# Tuning a nanobody against a DUF86 protein

The target was a DUF86 domain-containing protein from a Dehalococcoidia bacterium. The binding site lay on a largely helical surface, formed by stretches near both ends of the sequence shown.

Target: MSIRPDAVQLLDHMAEATELITHWTADRTLEGYLRDIYLRSAVERQFIIIGEAMNLLREVEPSAENRISEYRSIISFRNVLVHEFFQVDDSRVWNTVKEHLPTLHGEVAELIREYER

Starting nanobody: QVQLVESGGGLVQAGGSLRLSCAVSGRISRISAMGWFRQAPGKEREFVATISWLFGSTLYADSVKGRFTISRDTAKNMVFLQMNSLKIEDTALYYCAVNQVSLDPHPTGLEEYDYWGQGTQVTVSS

Folding the sequences together gives this model.
Amino acid sequence: MSIRPDAVQLLDHMAEATELITHWTADRTLEGYLRDIYLRSAVERQFIIIGEAMNLLREVEPSAENRISEYRSIISFRNVLVHEFFQVDDSRVWNTVKEHLPTLHGEVAELIREYER
Amino acid sequence: QVQLVESGGGLVQAGGSLRLSCAVSGRISRISAMGWFRQAPGKEREFVATISWLFGSTLYADSVKGRFTISRDTAKNMVFLQMNSLKIEDTALYYCAVNQVSLDPHPTGLEEYDYWGQGTQVTVSS
């Protein structure tokens, strides 16, 4: 019996985390983000979930790796948040939300739709 | 297979009320939003209301705002439409629909919805 999460469950976690981050940051500015430790903590938690889900996805659905353009960067980002928290650059986290998250969501969304076909 | 089953339609007098229900059955991995659309005879299918699955927030077409209320039960994968102060022009076939994944919490376009029910008829008489 397999104990690894199903591939579509991992994609679902990525989609939800992405949607939460987008919603929480939609009406914020960079300066507001930098001053709000609750928001930064919440956003960082969701990025950790995304990176961990990506790690596990490689194990259960290796072909998905080629469909997610920044998969290595996502995993590396998670590693910084978890293991190098003193070196977290809050402005870089913000830039990742604004410049890269929509692409990730679109790629994840397409995989979710393809799985259920 | 994913199936959406609407219920609660019928014949009602103008000024009356109806409550529509929609249940999602079968295997579905994610719901980002559910919506109600309607199609009157000779007209195109039009947006009525949508509810974000994650956030619970709602958006309504101007023609039904204040009269209709969309709600959800995330545990049962159901969406509801409470329709009050019904007008003759509300007569239509009402469809529920699922948006499976979207960054937009309130999609209003037909193309944004992945799965559709067969519809339930609402007929409002004078």
């Amino acid at each position: 019996m397999s104990i690894r999460p199903d591939a579509v469950q991992l994609l679902d976690h990525m989609a939800e985390a992405t949607e939460l981050i987008t919603h929480w940051t939609a009406d914020r500015t960079l300066e507001g983000y930098l001053r709000d430790i609750y928001l930064r903590s919440a956003v960082e938690r969701q990025f950790i979930i995304i990176g961990e889900a990506m790690n596990l996805l490689r194990e259960v659905e290796p072909s998905a790796e080629n469909r997610i353009s920044e998969y290595r960067s996502i995993i590396s980002f998670r590693n910084v948040l978890v293991h190098e928290f003193f070196q977290v650059d809050d402005s870089r986290v913000w830039n990742t939300v604004k410049e890269h998250l929509p692409t990730l969501h679109g790629e994840v969304a397409e995989l979710i739709r393809e799985y259920e076909r | 297979q994913v199936q959406l089953v609407e219920s609660g339609g019928g014949l009602v007098q103008a000024g009356g009320s109806l409550r529509l229900s929609c249940a999602v059955s079968g295997r579905i991995s994610r719901i980002s939003a559910m919506g109600w659309f309607r199609q009157a005879p000779g007209k195109e299918r039009e947006f009525v209301a949508t509810i974000s699955w994650l956030f619970g927030s709602t958006l309504y077409a101007d023609s039904v705002k204040g009269r209709f209320t969309i709600s959800r039960d995330t545990a049962k994968n159901m969406v509801f439409l409470q329709m009050n102060s019904l007008k003759i022009e509300d007569t239509a076939l009402y469809y529920c629909a699922v948006n499976q994944v979207s960054l937009d919490p309130h999609p209003t376009g037909l193309e944004e919805y992945d799965y559709w029910g067969q519809g339930t008829q609402v007929t409002v008489s004078s």

All structures and binding changes here were computed from predicted complexes rather than measured. Residues are numbered sequentially along each chain, without an antibody numbering scheme. Every swap was made in the nanobody, and each mutant was compared with the current lead, the best design up to that point.

## Mutant 1: Gln100His

Relative to the starting design, Gln100His was predicted to make the nanobody a better binder. Gln100, in CDR3, had rested against target Ile112 and Glu116, whereas histidine formed a hydrogen bond to Glu116. Its ring can donate to a carboxylate, which may explain the gain even though binder Arg27 lost its hold on target Tyr115. This mutant became the current lead.

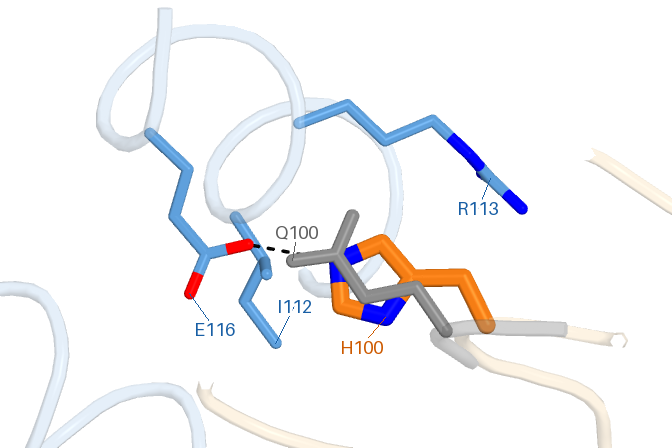
Gln100His beside target Ile112, Arg113 and Glu116, with the old side chain gray, the new one orange and target residues blue. In every panel, a dashed line is a polar contact in that particular model; the description keeps to bonds found in a majority of the models.

## Mutant 2: Phe55Tyr

Phe55Tyr was introduced in CDR2, and the predicted outcome was a decline in binding. Both rings lay against target Leu20 and His23, so the contacts offered no clear explanation. The added hydroxyl may have been costly to shield from water without a hydrogen-bond partner. Phe55 stayed.

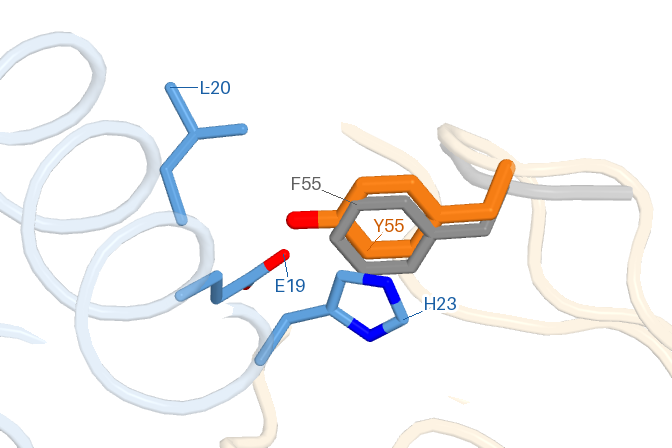
Phe55Tyr with target Glu19, Leu20 and His23.

## Mutant 3: His100Ile

Predicted affinity after His100Ile improved. The hydrogen bond to target Glu116 gave way to packing against Arg113 and Glu116. Charged residues have nonpolar stems, and a compact, branched side chain plausibly suited them better than a polar ring did.

Elsewhere, binder Ser102 gained a backbone hydrogen bond with target Glu19, while binder Ser32 lost its bond to that residue. Binder Arg30 and Val101 also shed some packing. Ile100 joined the current lead.

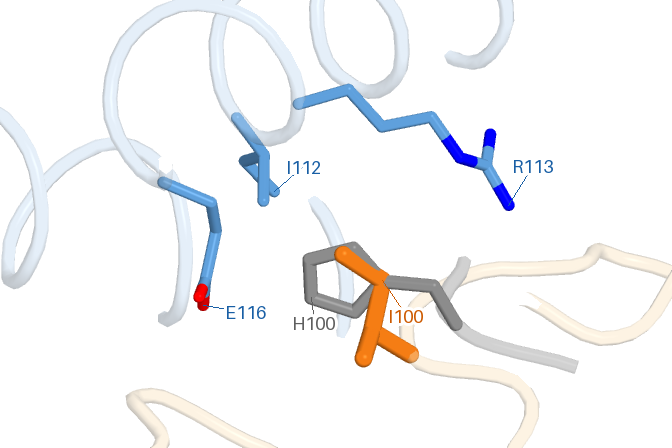
His100Ile with target Ile112, Arg113 and Glu116.

## Mutant 4: Phe55Tyr

Against the current lead, now carrying Ile100, Phe55Tyr made the nanobody a poorer binder in the model. Tyrosine again preserved the contacts with target Leu20 and His23, but neighboring binder Leu54 came away from target Glu16. The hydroxyl appeared to offer nothing in return, and the swap was dropped.

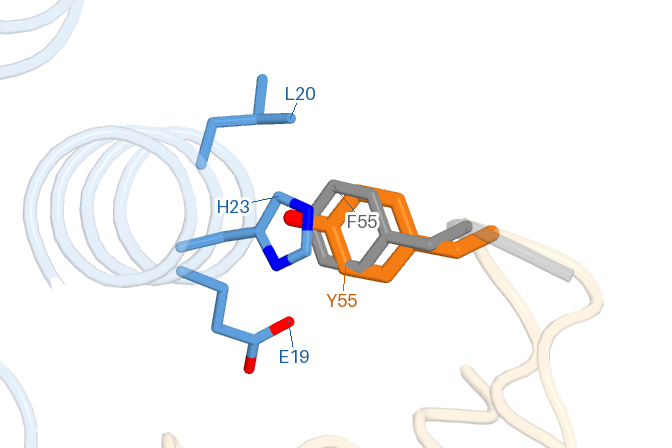
Phe55Tyr near target Glu19, Leu20 and His23.

## Mutant 5: Leu54Gly

The next swap was Leu54Gly in CDR2, and computed binding declined. Leucine had leaned on target Glu16, while glycine made no lasting contact. Removing the side chain probably uncovered that surface and loosened the loop. Binder Ser32 regained its hydrogen bond to target Glu19, apparently without compensating. Leu54 was retained.

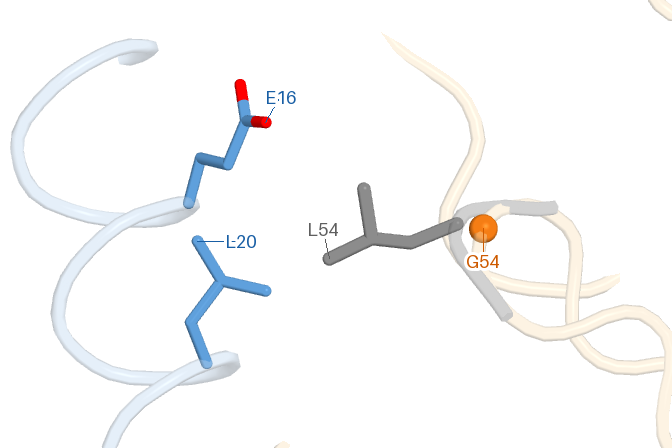
Leu54Gly with target Glu16 and Leu20.

## Mutant 6: Ser29Pro, Ile100Arg and Ser102Tyr

After Ser29Pro, Ile100Arg and Ser102Tyr together, predicted affinity was sharply reduced. In CDR1, Ser29 had hydrogen-bonded to target Glu116 through both backbone and side chain. Proline, which has neither an amide hydrogen nor a hydroxyl, only grazed it.

Arg100 formed salt bridges with target Asp12 and Glu116 and lay against Ile112. Tyr102 traded serine's backbone bond with target Glu19 for packing there and a backbone bond with target His105. Meanwhile, binder Leu103 lost contact with target Glu19 and Thr22. No single swap could be blamed, but new salt bridges did not rescue the combination, and it was discarded.

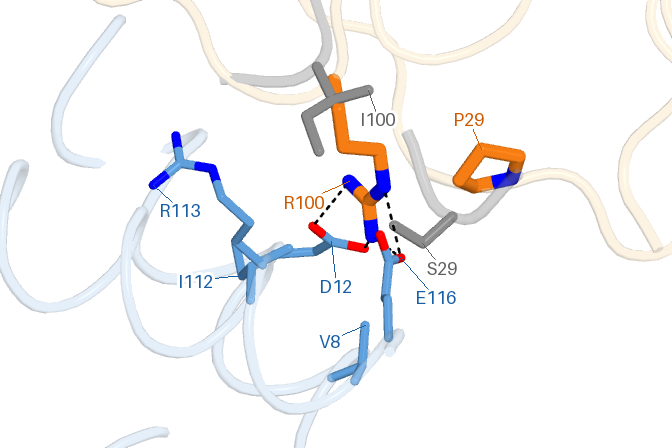
Ile100Arg and Ser29Pro with target Val8, Asp12, Ile112, Arg113 and Glu116.

## Mutant 7: His106Tyr

Compared with the current lead, His106Tyr was expected to yield a poorer binder. Neither side chain at this CDR3 position held a steady contact with the target, so the effect was presumably indirect. Binder Leu54 left target Glu16, and binder Ser32 replaced Ser102 as a hydrogen-bond partner of target Glu19. His106 was kept.

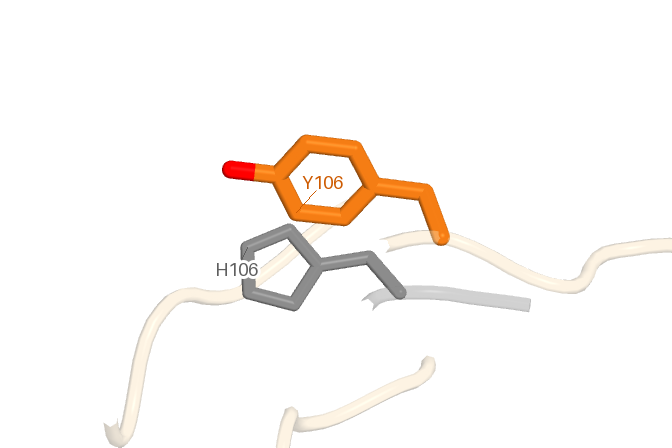
His106Tyr, with no target residue near enough to be drawn.

## Mutant 8: Ser52Arg, Phe55Tyr and Asn99Leu

Ser52Arg, Phe55Tyr and Asn99Leu were made together, and the predicted outcome was an improvement. Ser52, in CDR2, had no stable target contact, but the long, positive arginine reached target Glu19 and formed a salt bridge. Tyr55 kept target His23 and let go of Leu20. In CDR3, Leu99 only brushed target Arg113, as asparagine had.

Binder Arg30 also gained packing on target Ala15, and binder Val101 on target Ile112, while Ser32 again took over from Ser102 at target Glu19. The salt bridge was an attractive explanation, since Phe55Tyr alone had fared worse, but neither Arg52 nor Leu99 was tested separately. All three swaps entered the current lead.

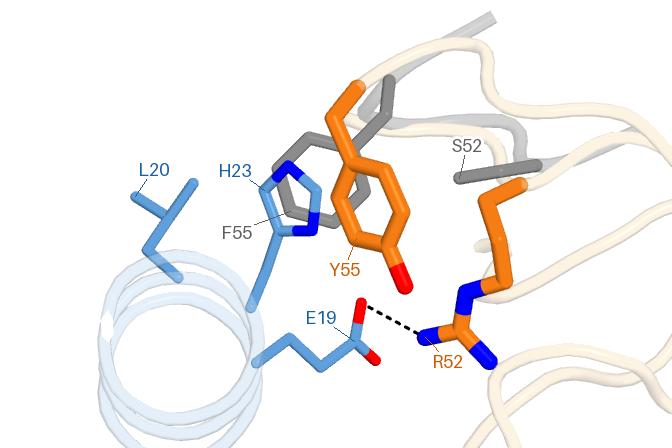
Phe55Tyr and Ser52Arg with target Glu19, Leu20 and His23.

## Mutant 9: Glu111Asp

Modelled affinity after Glu111Asp was essentially unchanged. This CDR3 position had no steady target contact before or after, and shortening the side chain preserved its negative charge. The current lead kept Glu111.

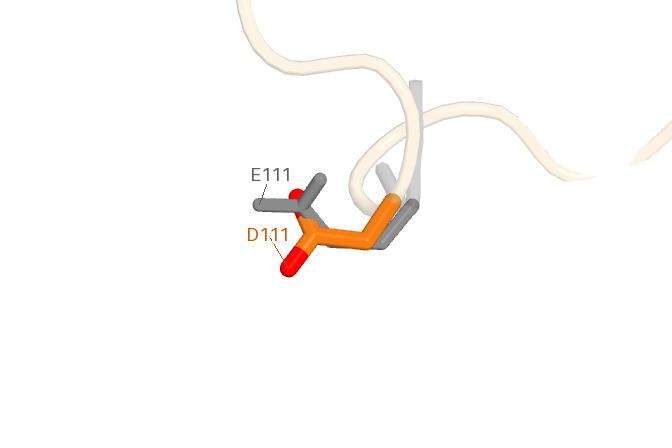
Glu111Asp, with no target residue close enough to appear.

## Mutant 10: Ile100Phe

Relative to the current lead, Ile100Phe was predicted to give a much poorer binder. Isoleucine's packing on target Arg113 and Glu116 disappeared, leaving a backbone hydrogen bond with Arg113, while binder Val101 lost its own such bond. Target Asp12 also lost its hydrogen bond from binder Ser29 and its salt bridge with binder Arg30.

The phenyl ring, larger than histidine's and less compact than isoleucine, may have pushed the loops out of position. Ile100 remained.

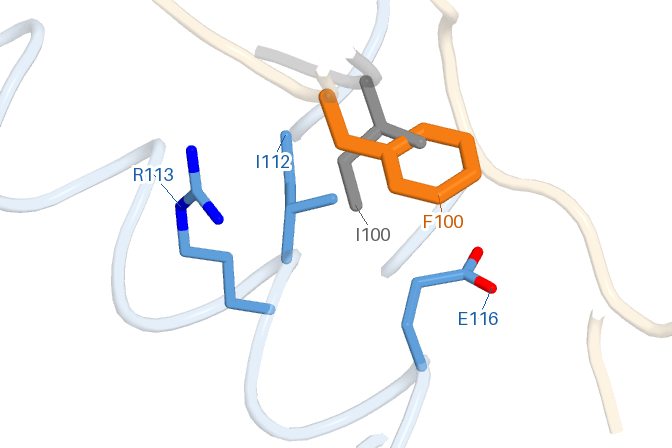
Ile100Phe with target Ile112, Arg113 and Glu116.

## Mutant 11: Tyr55Leu

With the swap Tyr55Leu, the computed outcome was a decline in binding. Leucine touched both target Leu20 and His23, where tyrosine had touched only His23, but binder Leu103 lost target Thr18. A flat aromatic ring may suit His23 better than an aliphatic side chain does. Tyr55 stayed.

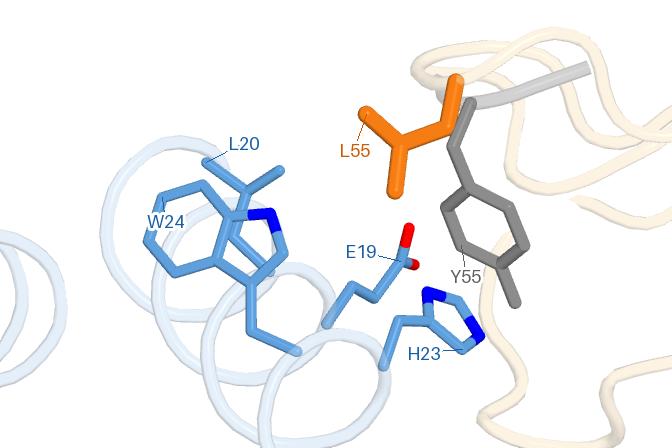
Tyr55Leu with target Glu19, Leu20, His23 and Trp24.

## Mutant 12: Ser29Gly, Ser32Arg and Leu103Tyr

Predicted affinity after Ser29Gly, Ser32Arg and Leu103Tyr fell steeply. The mutant could not be placed reliably on the target, so its contacts were unknown.

In the current lead, Ser29 had hydrogen-bonded to target Asp12 and Glu116, and Ser32 to target Glu19. Leu103, in CDR3, had nestled among target Thr18, Glu19, Thr22 and His105. Losing the serine hydroxyls or crowding in two larger side chains could each have contributed. None of the swaps was kept.

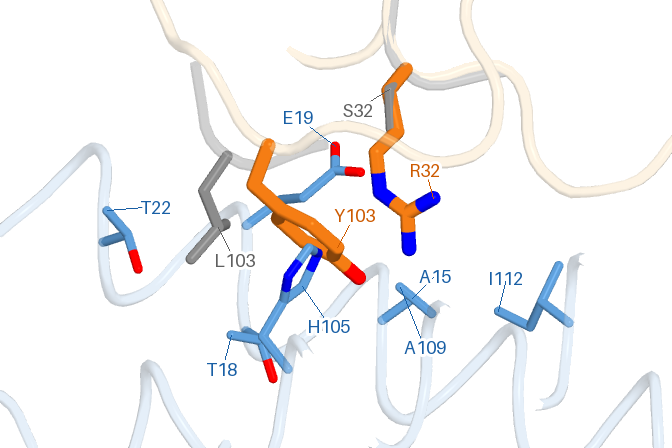
Leu103Tyr and Ser32Arg, overlaid on the earlier design's pose, with target Ala15, Thr18, Glu19, Thr22, His105, Ala109 and Ile112.

## Mutant 13: Ile28Leu

Set against the current lead, Ile28Leu gave a roughly equivalent binder in the prediction. These similarly sized, nonpolar side chains both only skimmed target Glu116 from CDR1, leaving little to gain or lose. Ile28 was retained.

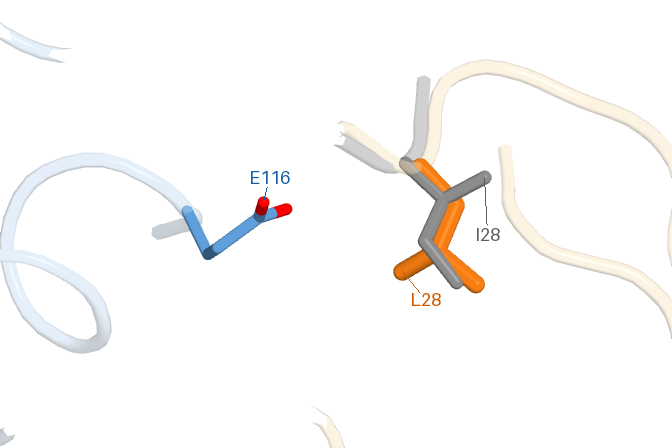
Ile28Leu beside target Glu116.

## Mutant 14: Tyr115Ile

The nanobody's own Tyr115, in CDR3, was changed by Tyr115Ile, and predicted binding declined. Tyrosine had made glancing contact with target Glu116, and isoleucine made no steady contact. Binder Ser29 and Arg30 lost their polar links to target Asp12, suggesting that the ring had helped support CDR1. The swap was not adopted.

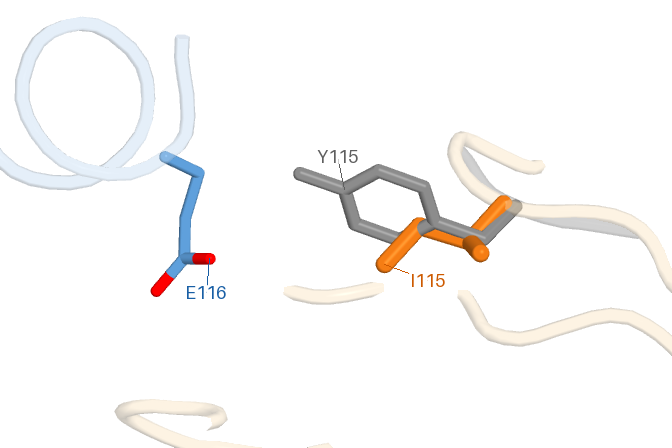
Binder Tyr115Ile beside target Glu116.

## Mutant 15: Leu99Phe

Expected affinity after Leu99Phe was greatly reduced. Both residues made only marginal contact with target Arg113, so direct contacts did not explain the drop. Binder Arg30 lost its salt bridge with target Asp12, perhaps because the bulkier ring disturbed how the loops sat together. Leu99 stayed.

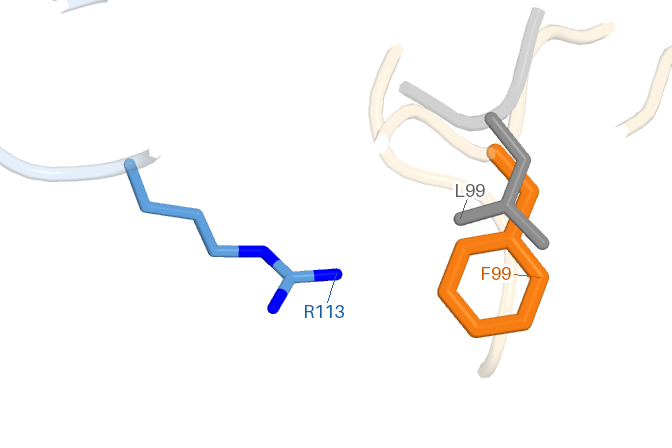
Leu99Phe beside target Arg113.

## The resulting nanobody

The best design was mutant 8, which differed from the start by Ser52Arg, Phe55Tyr, Asn99Leu and Gln100Ile. It was predicted to bind far better than the starting nanobody, with a confidently modelled interface.

Final nanobody: QVQLVESGGGLVQAGGSLRLSCAVSGRISRISAMGWFRQAPGKEREFVATIRWLYGSTLYADSVKGRFTISRDTAKNMVFLQMNSLKIEDTALYYCAVLIVSLDPHPTGLEEYDYWGQGTQVTVSS

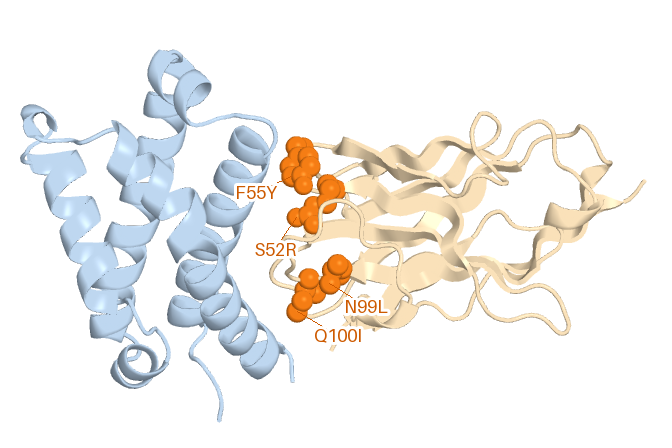
The whole final complex, with the target pale blue, the binder pale orange and the side chains that differ from the start shown as orange spheres.

## What this target wants from a binder

The predictions favored positive charges and hydrogen-bond donors facing the target's acidic residues. Binder Arg30 bridged target Asp12 and Glu19, Arg52 and Ser32 also engaged Glu19, and Ser29 linked Asp12 with Glu116. Conversely, binder Asp114 paired with target Arg113.

Along the helices, the models favored moderately sized nonpolar side chains. Binder Ile100 lay on target Arg113 and Glu116, Val101 spanned target His105, Ala109, Ile112 and Arg113, and Leu103 covered target Thr18, Glu19, Thr22 and His105. In CDR2, they favored leucine over glycine at 54 and an aromatic ring at 55 against target His23, with tyrosine succeeding only in combination.

The predictions argued against phenylalanine at binder positions 99 and 100, and against the combinations that replaced Ser29. They also counseled care with residues that hardly touch the target, such as binder His106 and Tyr115. Above all, they favored preserving the salt bridge from binder Arg30 to target Asp12, since every mutant seen to lose it was predicted to bind worse.